# An antibody Fv against Group-specific protein

The surface that this antibody Fv covers on Group-specific protein centres on a loop bearing two adjacent phenylalanines, an aspartate and a proline. A helix adds tryptophan, glutamine and glutamate, while neighbouring strands supply basic side chains and another tryptophan.

Target sequence: MLKVQIDETEFQRLCRDRIADLVKEVEAELVFWDSAELKKRTCMSWNTIQELFFFDPRFPKRKIGSKWYFPARETRRFLEQWLIEQPML

Starting Fv: VH: QVQLVQSGAEVKKPGSSVKVSCKASGYTFTSYLISWVRQAPGQGLEYLGYIDPDDDMINYNEKFKGRVTITADKSTSTAYMELSSLRSEDTAVYYCARTLEERGVITGLDVWGQGTMVTVSS VL: DVVMTQSPLSLPVTLGQPASISCRSSQSLLYGNIDNALNWFQQRPGQSPRRLIYKVSDRDSGVPDRFSGSGSGTDFTLKISRVEAEDVGVYYCMQQRHLPKTFGQGTKLEIK

Structure prediction before any mutation:
């Protein structure tokens, strides 16, 4: 019968390392957003984004190759200002 | 020389479909949007929608959503507009036009095709 | 849909005289404080539309300097300083601030 022993010190280290990695992944800031990230961050469909602000000249977008990219910090600032400008109910 | 050349005139029966082509030349097809606009005889202009041929970003005027399909073929530099369930009030000249992008600002409809007459009659 | 209202709808003009066409939108066309979403098109008889003015006041390539655009927000104007025979046709404003893009009903310019 094979007896398996778990090194408790090594197990705790592996768990801490994995938790630290997961925390870094959650806290990581993207430098640029792609269109999928923009949809996720705004909770909007691509059609809604086109209707509301995609063509706003203040919206910081750049087409690189065949894809749109959005600088994350500048896009956040734009969206916060844009939202303030929208009519209140 | 930037040019948009459309397919020829069509006569269709109510309930059928029409597909109009728009072949681009003289510029990089994937760098500009293609829009579709129609004009009923003796009347004004009505916007149908657009496509970005590079990534197939598409928007339809909600009035036509469900009946209009806009596509693009990068290999032939050609955009298409298909209108289904045709009615007599769909009789019009159909235009394609491109949207110029200038320094991050999208400006509309700088070059137009010659138009395609679509006649819907029983 | 944003309604674009042109005035007048029919514009008879004597050759060499100025002409003015008004375009009013049912909603503001501003992006914040930026006013660039109004375009003007000319459609000569039997031809496709041709862009004249974009971004409210910028003349397109090859457009004579007798054409000028102005305005802001909801009120826009196309002026022709001296009408020539080749200016006959229908003039449309178009907004691109709101989707769908919408056109005015057109102003038919004629020589009287």
């Amino acid at each position: 019968m094979l007896k398996v022993q778990i090194d408790e010190t090594e197990f705790q280290r592996l768990c801490r390392d994995r938790i630290a990695d997961l925390v870094k992944e959650v806290e990581a800031e993207l430098v640029f957003w792609d269109s999928a990230e923009l949809k996720k961050r705004t909770c909007m469909s691509w059609n809604t984004i086109q209707e509301l602000f995609f063509f706003d000249p203040r919206f910081p977008k750049r087409k690189i190759g065949s894809k749109w990219y959005f600088p994350a910090r500048e896009t956040r600032r734009f969206l916060e200002q844009w939202l303030i400008e929208q009519p209140m109910l | 020389q930037v040019q948009l050349v459309q397919s020829g005139a069509e006569v269709k029966k109510p309930g059928s479909s029409v597909k109009v082509s728009c072949k681009a030349s003289g510029y990089t097809f994937t760098s500009y949007l293609i829009s579709w606009v129609r004009q009923a005889p003796g009347q004004g202009l009505e916007y149908l929608g657009y496509i970005d041929p590079d990534d197939d970003m598409i928007n339809y005027n909600e009035k036509f959503k469900g009946r209009v399909t806009i596509t693009a073929d990068k290999s032939t530099s050609t955009a298409y507009m298909e209108l289904s369930s045709l009615r007599s009030e769909d009789t019009a000249v159909y235009y394609c036009a491109r949207t110029l992008e200038e320094r991050g600002v999208i400006t509309g409809l700088d070059v137009w095709g010659q138009g395609t007459m679509v006649t819907v009659s029983s | 849909d944003v309604v674009m209202t042109q005035s007048p709808l029919s514009l008879p003009v004597t050759l060499g005289q100025p002409a003015s066409i008004s375009c009013r939108s049912s909603q503001s066309l501003l992006y914040g404080n930026i006013d660039n979403a109004l375009n003007w098109f000319q459609q000569r008889p039997g031809q496709s539309p041709r862009r004249l003015i974009y971004k409210v006041s910028d003349r397109d390539s090859g457009v004579p300097d007798r054409f000028s655009g102005s305005g802001s927000g909801t009120d826009f104007t196309l002026k022709i300083s001296r009408v020539e025979a080749e200016d006959v046709g229908v003039y449309y404003c178009m907004q691109q601030r709101h989707l769908p893009k919408t056109f005015g009903q057109g102003t038919k310019l004629e020589i009287k």

All structures and outcomes here are predictions, with no measured affinities behind them. Numbering is sequential along each chain. Each variant is made from, and compared with, the current lead, initially the starting Fv.

## 1. Light-chain Gly32Asp

Light-chain Gly32, in CDR-L1, grazes target Arg58 and Glu85. Substituting aspartate is predicted to disfavor binding, and the current lead stands. No reliable bound structure emerges, but the carboxylate may be repelled by target Glu85, or the loop may need glycine's flexibility.

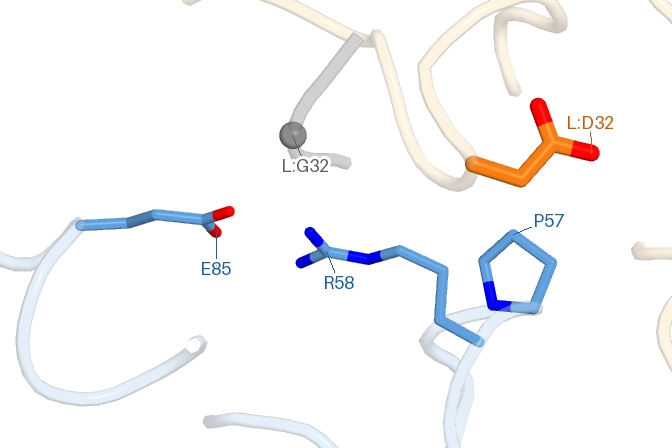
Light-chain Gly32Asp is laid onto the earlier pose, with the old residue gray, the new one orange, and target Pro57, Arg58 and Glu85 blue. Here and below, any dashes link polar atoms that lie close in one sampled model; the description keeps to bonds found in a majority of the models.

## 2. Light-chain Tyr31Leu and Gly32Phe

Light-chain Tyr31 rests against target Phe55, Asp56 and Pro57, beside the lightly engaged light-chain Gly32. With leucine and phenylalanine in their respective places, predicted affinity falls, and neither is kept. The new contacts are uncertain, and either losing the tyrosine ring or crowding the glycine site could be responsible.

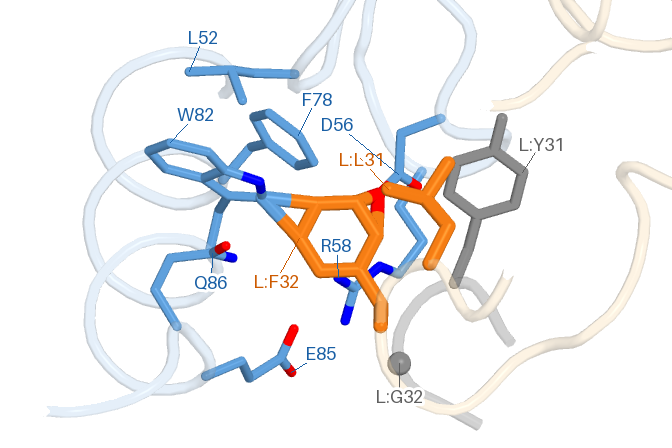
Light-chain Tyr31Leu and Gly32Phe appear with target Asp56, Arg58, Trp82 and Glu85.

## 3. Light-chain Tyr31Arg and Gly32Tyr

Arginine now replaces the tyrosine lying along the target's central loop, and tyrosine replaces the adjacent glycine. Per the model, the pair probably lowers affinity, so it is dropped. The binding geometry is unresolved. A positive charge near target Arg58 and bulk in place of glycine are both plausible liabilities.

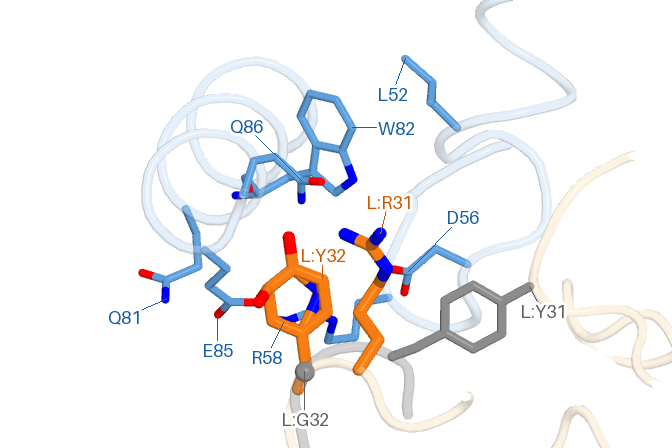
Light-chain Tyr31Arg and Gly32Tyr appear with target Asp56, Arg58, Trp82 and Glu85.

## 4. Heavy-chain Tyr50His and Met57Phe

In CDR-H2, heavy-chain Tyr50 hydrogen-bonds to target Gln50 and touches Phe55, while heavy-chain Met57 lies against target Trp46, Gln50 and Phe54. Together the substitutions are computed to disfavor binding and are set aside. No dependable pose is available. Histidine may lack tyrosine's reach, or rigid phenylalanine may fit less well than pliable methionine.

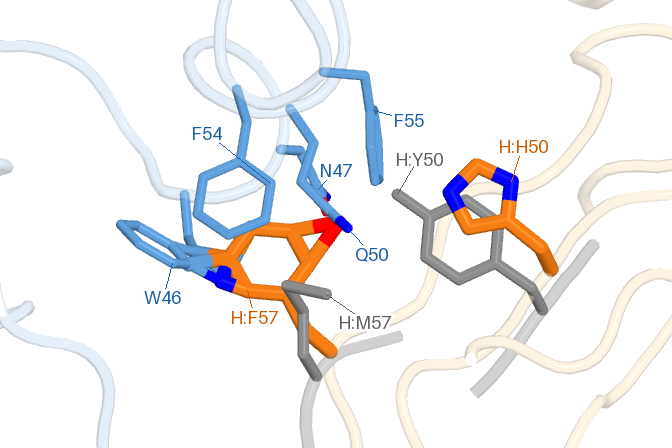
Heavy-chain Tyr50His and Met57Phe are shown with target Trp46, Gln50, Phe54 and Phe55.

## 5. Light-chain Leu99Gln

Light-chain Leu99, in CDR-L3, leans on Gln50 and Glu51 of the target helix. When it becomes glutamine, expected affinity falls, so leucine stays. The variant cannot be placed reliably, but the site may favor nonpolar contact with the aliphatic stems of those polar residues.

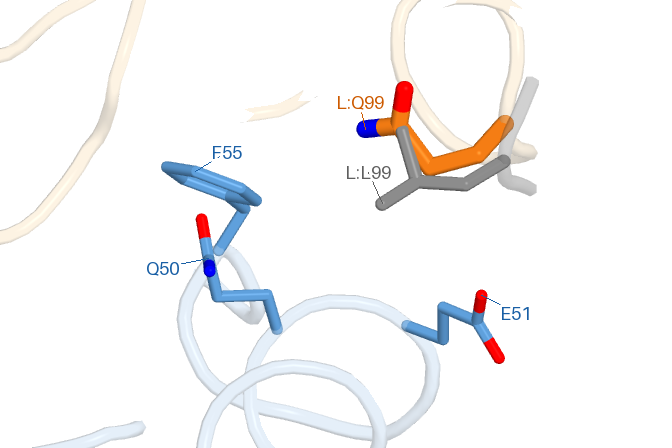
Light-chain Leu99Gln is shown with target Gln50, Glu51 and Phe55.

## 6. Heavy-chain Leu33Val

Heavy-chain Leu33, in CDR-H1, contacts target Phe55. In the model, valine probably lowers affinity, and it is not adopted. Its contacts are undetermined, though a side chain one carbon shorter may fail to reach the ring.

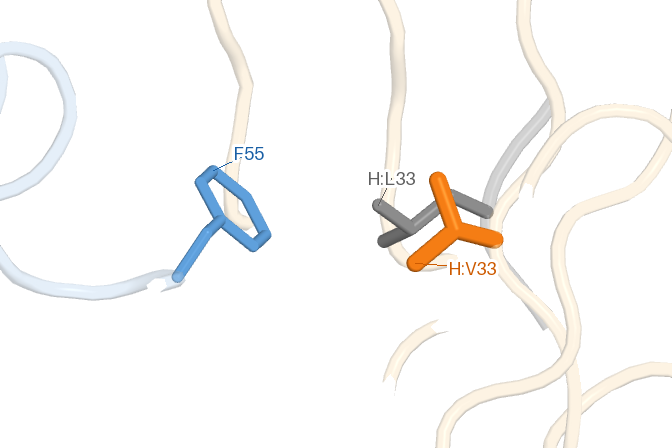
Heavy-chain Leu33Val is shown with target Phe55.

## 7. Heavy-chain Ile106Phe

Heavy-chain Ile106 meets target Phe55 from CDR-H3. Phenylalanine here is predicted to favor binding, and this variant becomes the current lead. The new ring retains target Phe55 and also reaches Phe54, Lys61 and Trp68. Its broad face probably fills space among the aromatic rings and the lysine's hydrocarbon stem that isoleucine leaves open.

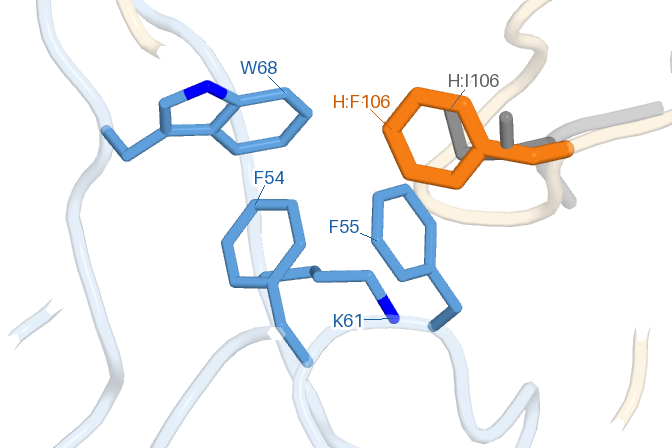
Heavy-chain Ile106Phe appears with target Phe54, Phe55, Lys61 and Trp68.

## 8. Heavy-chain Arg103Tyr and light-chain Tyr31Met

Heavy-chain Arg103, in CDR-H3, makes a backbone hydrogen bond to target Arg62, with their positive charges close together. Light-chain Tyr31 covers target Phe55, Asp56 and Pro57. With both substituted, predicted affinity falls sharply, and the current lead stands. No trustworthy pose results. Any relief of charge repulsion seems outweighed, perhaps by loss of the light-chain ring, although neither substitution can be singled out.

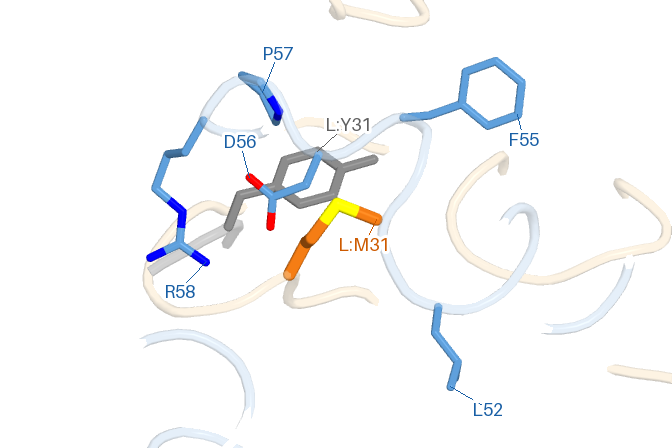
Light-chain Tyr31Met appears with target Phe55, Asp56, Pro57 and Arg58.

## 9. Heavy-chain Met57Trp

Heavy-chain Met57 nestles among target Trp46, Gln50 and Phe54. Per the model, tryptophan probably lowers affinity by a large margin, so methionine remains. The new arrangement is uncertain, but a bulky, rigid ring may not fit here, a reading also compatible with variant 4.

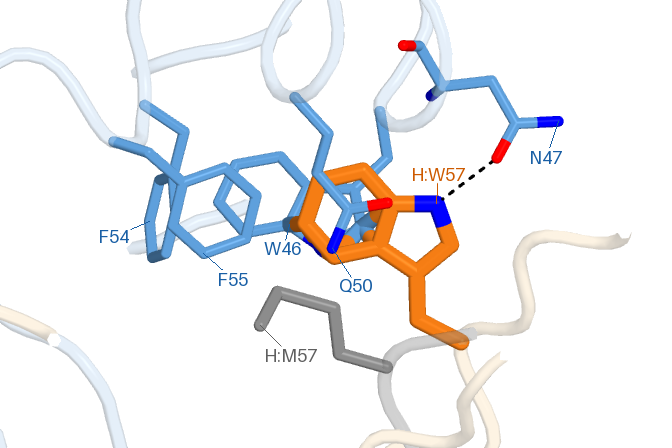
Heavy-chain Met57Trp is shown with target Trp46, Gln50 and Phe54.

## 10. Light-chain Tyr31His

Light-chain Tyr31, spanning target Phe55, Asp56 and Pro57, is now replaced alone. Histidine is predicted to disfavor binding and is not kept. It hydrogen-bonds to target Asp56 and still touches Asp56 and Pro57, but loses Phe55. The new polar bond apparently does not repay the lost aromatic packing.

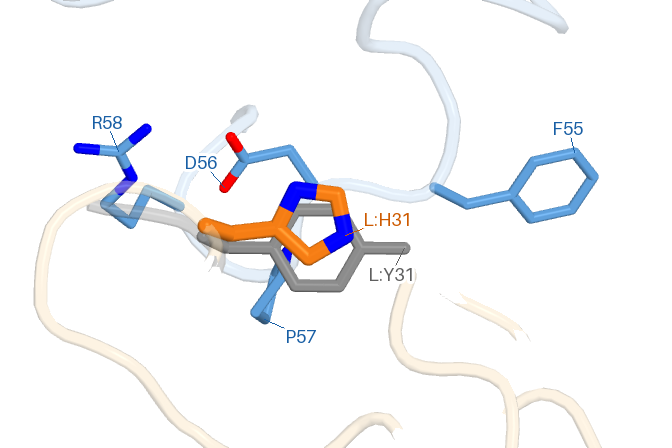
Light-chain Tyr31His is shown with target Phe55, Asp56 and Pro57, the old binder laid onto the new pose.

## 11. Heavy-chain Tyr50Phe

Heavy-chain Tyr50 offers a hydrogen bond to target Gln50 and a ring to target Phe55. Once phenylalanine replaces it, computed affinity falls, so tyrosine stays. The ring contact survives, but the hydrogen bond disappears, as does the contact of heavy-chain Val105 with target Pro57. The hydroxyl therefore seems to help seat the Fv.

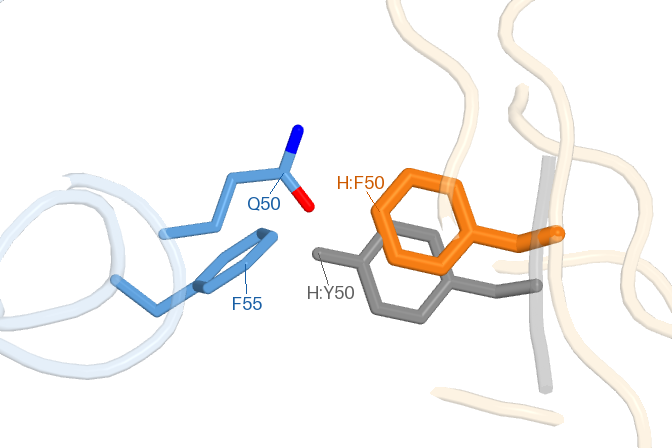
Heavy-chain Tyr50Phe appears with target Gln50 and Phe55.

## 12. Heavy-chain Asp54Gly

Heavy-chain Asp54, in CDR-H2, forms a salt bridge with target Lys63 and touches Ser66. According to the model, glycine probably boosts affinity, and it joins heavy-chain Phe106 in the current lead. The salt bridge is gone, but the glycine backbone hydrogen-bonds to target Ser66. Heavy-chain Asp55 now lies against target Trp68 and hydrogen-bonds to its backbone. Glycine may let the loop settle closer to the target strand.

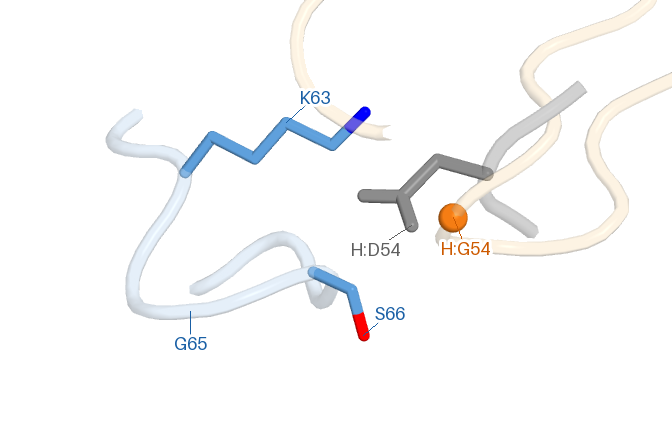
Heavy-chain Asp54Gly appears with target Lys63, Gly65 and Ser66.

## 13. Heavy-chain Thr99Phe and Glu101Gln

In CDR-H3, heavy-chain Thr99 has no persistent target contact, while heavy-chain Glu101 rests on target Trp68. The paired substitutions are predicted to favor binding, and both enter the current lead. The phenylalanine only brushes target Phe55, and the glutamine stays on target Trp68.

Elsewhere, heavy-chain Thr30 and Tyr50 gain packing against target Ser66 and Gln50, respectively. The backbone hydrogen bond from heavy-chain Arg103 to target Arg62 reappears, while that from heavy-chain Gly54 to target Ser66 is lost. The benefit may reflect a small reseating of the loops and cannot be assigned to either substitution alone.

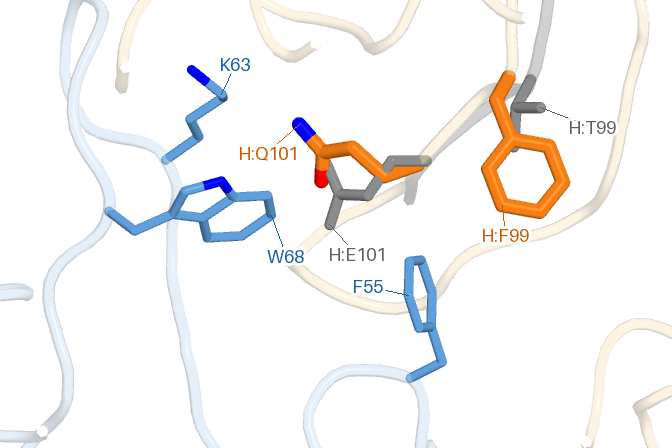
Heavy-chain Thr99Phe and Glu101Gln are shown with target Phe55, Lys63 and Trp68.

## 14. Heavy-chain Gly104Tyr

Heavy-chain Gly104, in CDR-H3, hydrogen-bonds through its backbone to target Lys61. With tyrosine here, modelled affinity falls, and glycine is retained. Tyrosine preserves that bond and adds packing against target Pro57, Phe59, Pro60 and Lys61. However, hydrogen bonds from heavy-chain Arg103 to target Arg62 and from light-chain Tyr31 to target Phe55 vanish, and light-chain Asn36 leaves target Pro57. The added bulk probably displaces neighbouring contacts.

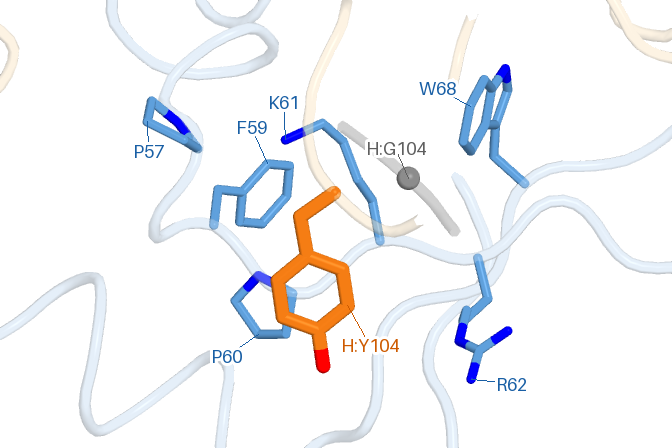
Heavy-chain Gly104Tyr appears with target Pro57, Phe59, Pro60, Lys61 and Arg62.

## 15. Light-chain Tyr31Phe

In the current lead, light-chain Tyr31 covers target Phe55, Asp56 and Pro57 and hydrogen-bonds to the Phe55 backbone. Phenylalanine has a roughly neutral influence on predicted binding, and the lead is unchanged. The packing persists without the hydrogen bond, suggesting that the ring matters more here than the hydroxyl.

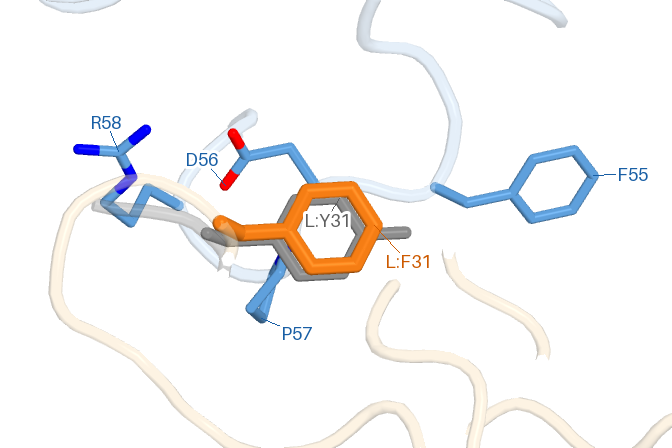
Light-chain Tyr31Phe is shown with target Phe55, Asp56, Pro57 and Arg58.

## The resulting design and the target's preferences

Variant 13 is best overall, carrying heavy-chain Asp54Gly, Thr99Phe, Glu101Gln and Ile106Phe. It is predicted to bind far better than the starting Fv, with moderate confidence in the modelled interface.

Final Fv: VH: QVQLVQSGAEVKKPGSSVKVSCKASGYTFTSYLISWVRQAPGQGLEYLGYIDPGDDMINYNEKFKGRVTITADKSTSTAYMELSSLRSEDTAVYYCARFLQERGVFTGLDVWGQGTMVTVSS VL: DVVMTQSPLSLPVTLGQPASISCRSSQSLLYGNIDNALNWFQQRPGQSPRRLIYKVSDRDSGVPDRFSGSGSGTDFTLKISRVEAEDVGVYYCMQQRHLPKTFGQGTKLEIK

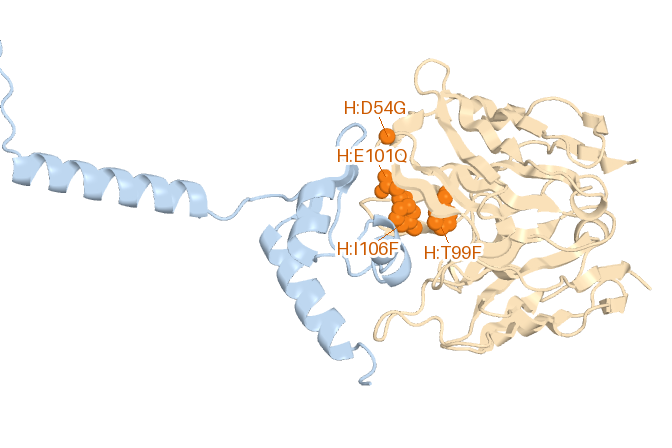
The whole final complex shows the target in pale blue and the binder in pale orange, with side chains that differ from the start as orange spheres.

The predictions favor a hydrophobic enclosure around target Phe55: phenylalanine at heavy-chain 106, leucine at heavy-chain 33, tyrosine or phenylalanine at light-chain 31, and tyrosine at heavy-chain 50, whose hydroxyl reaches target Gln50. Against the helix they favor flexible methionine at heavy-chain 57 and nonpolar leucine at light-chain 99. Along the strands they favor backbone hydrogen bonding through glycines at heavy-chain 54 and 104, with heavy-chain Asp52 still paired to target Lys63. Heavy-chain Phe99 and Gln101 are supported only as a pair.

The same predictions argue against shortening heavy-chain Leu33, removing the heavy-chain Tyr50 hydroxyl, or placing large rings at heavy-chain 57 or 104. They also disfavor histidine at light-chain 31, aspartate at light-chain 32 and glutamine at light-chain 99.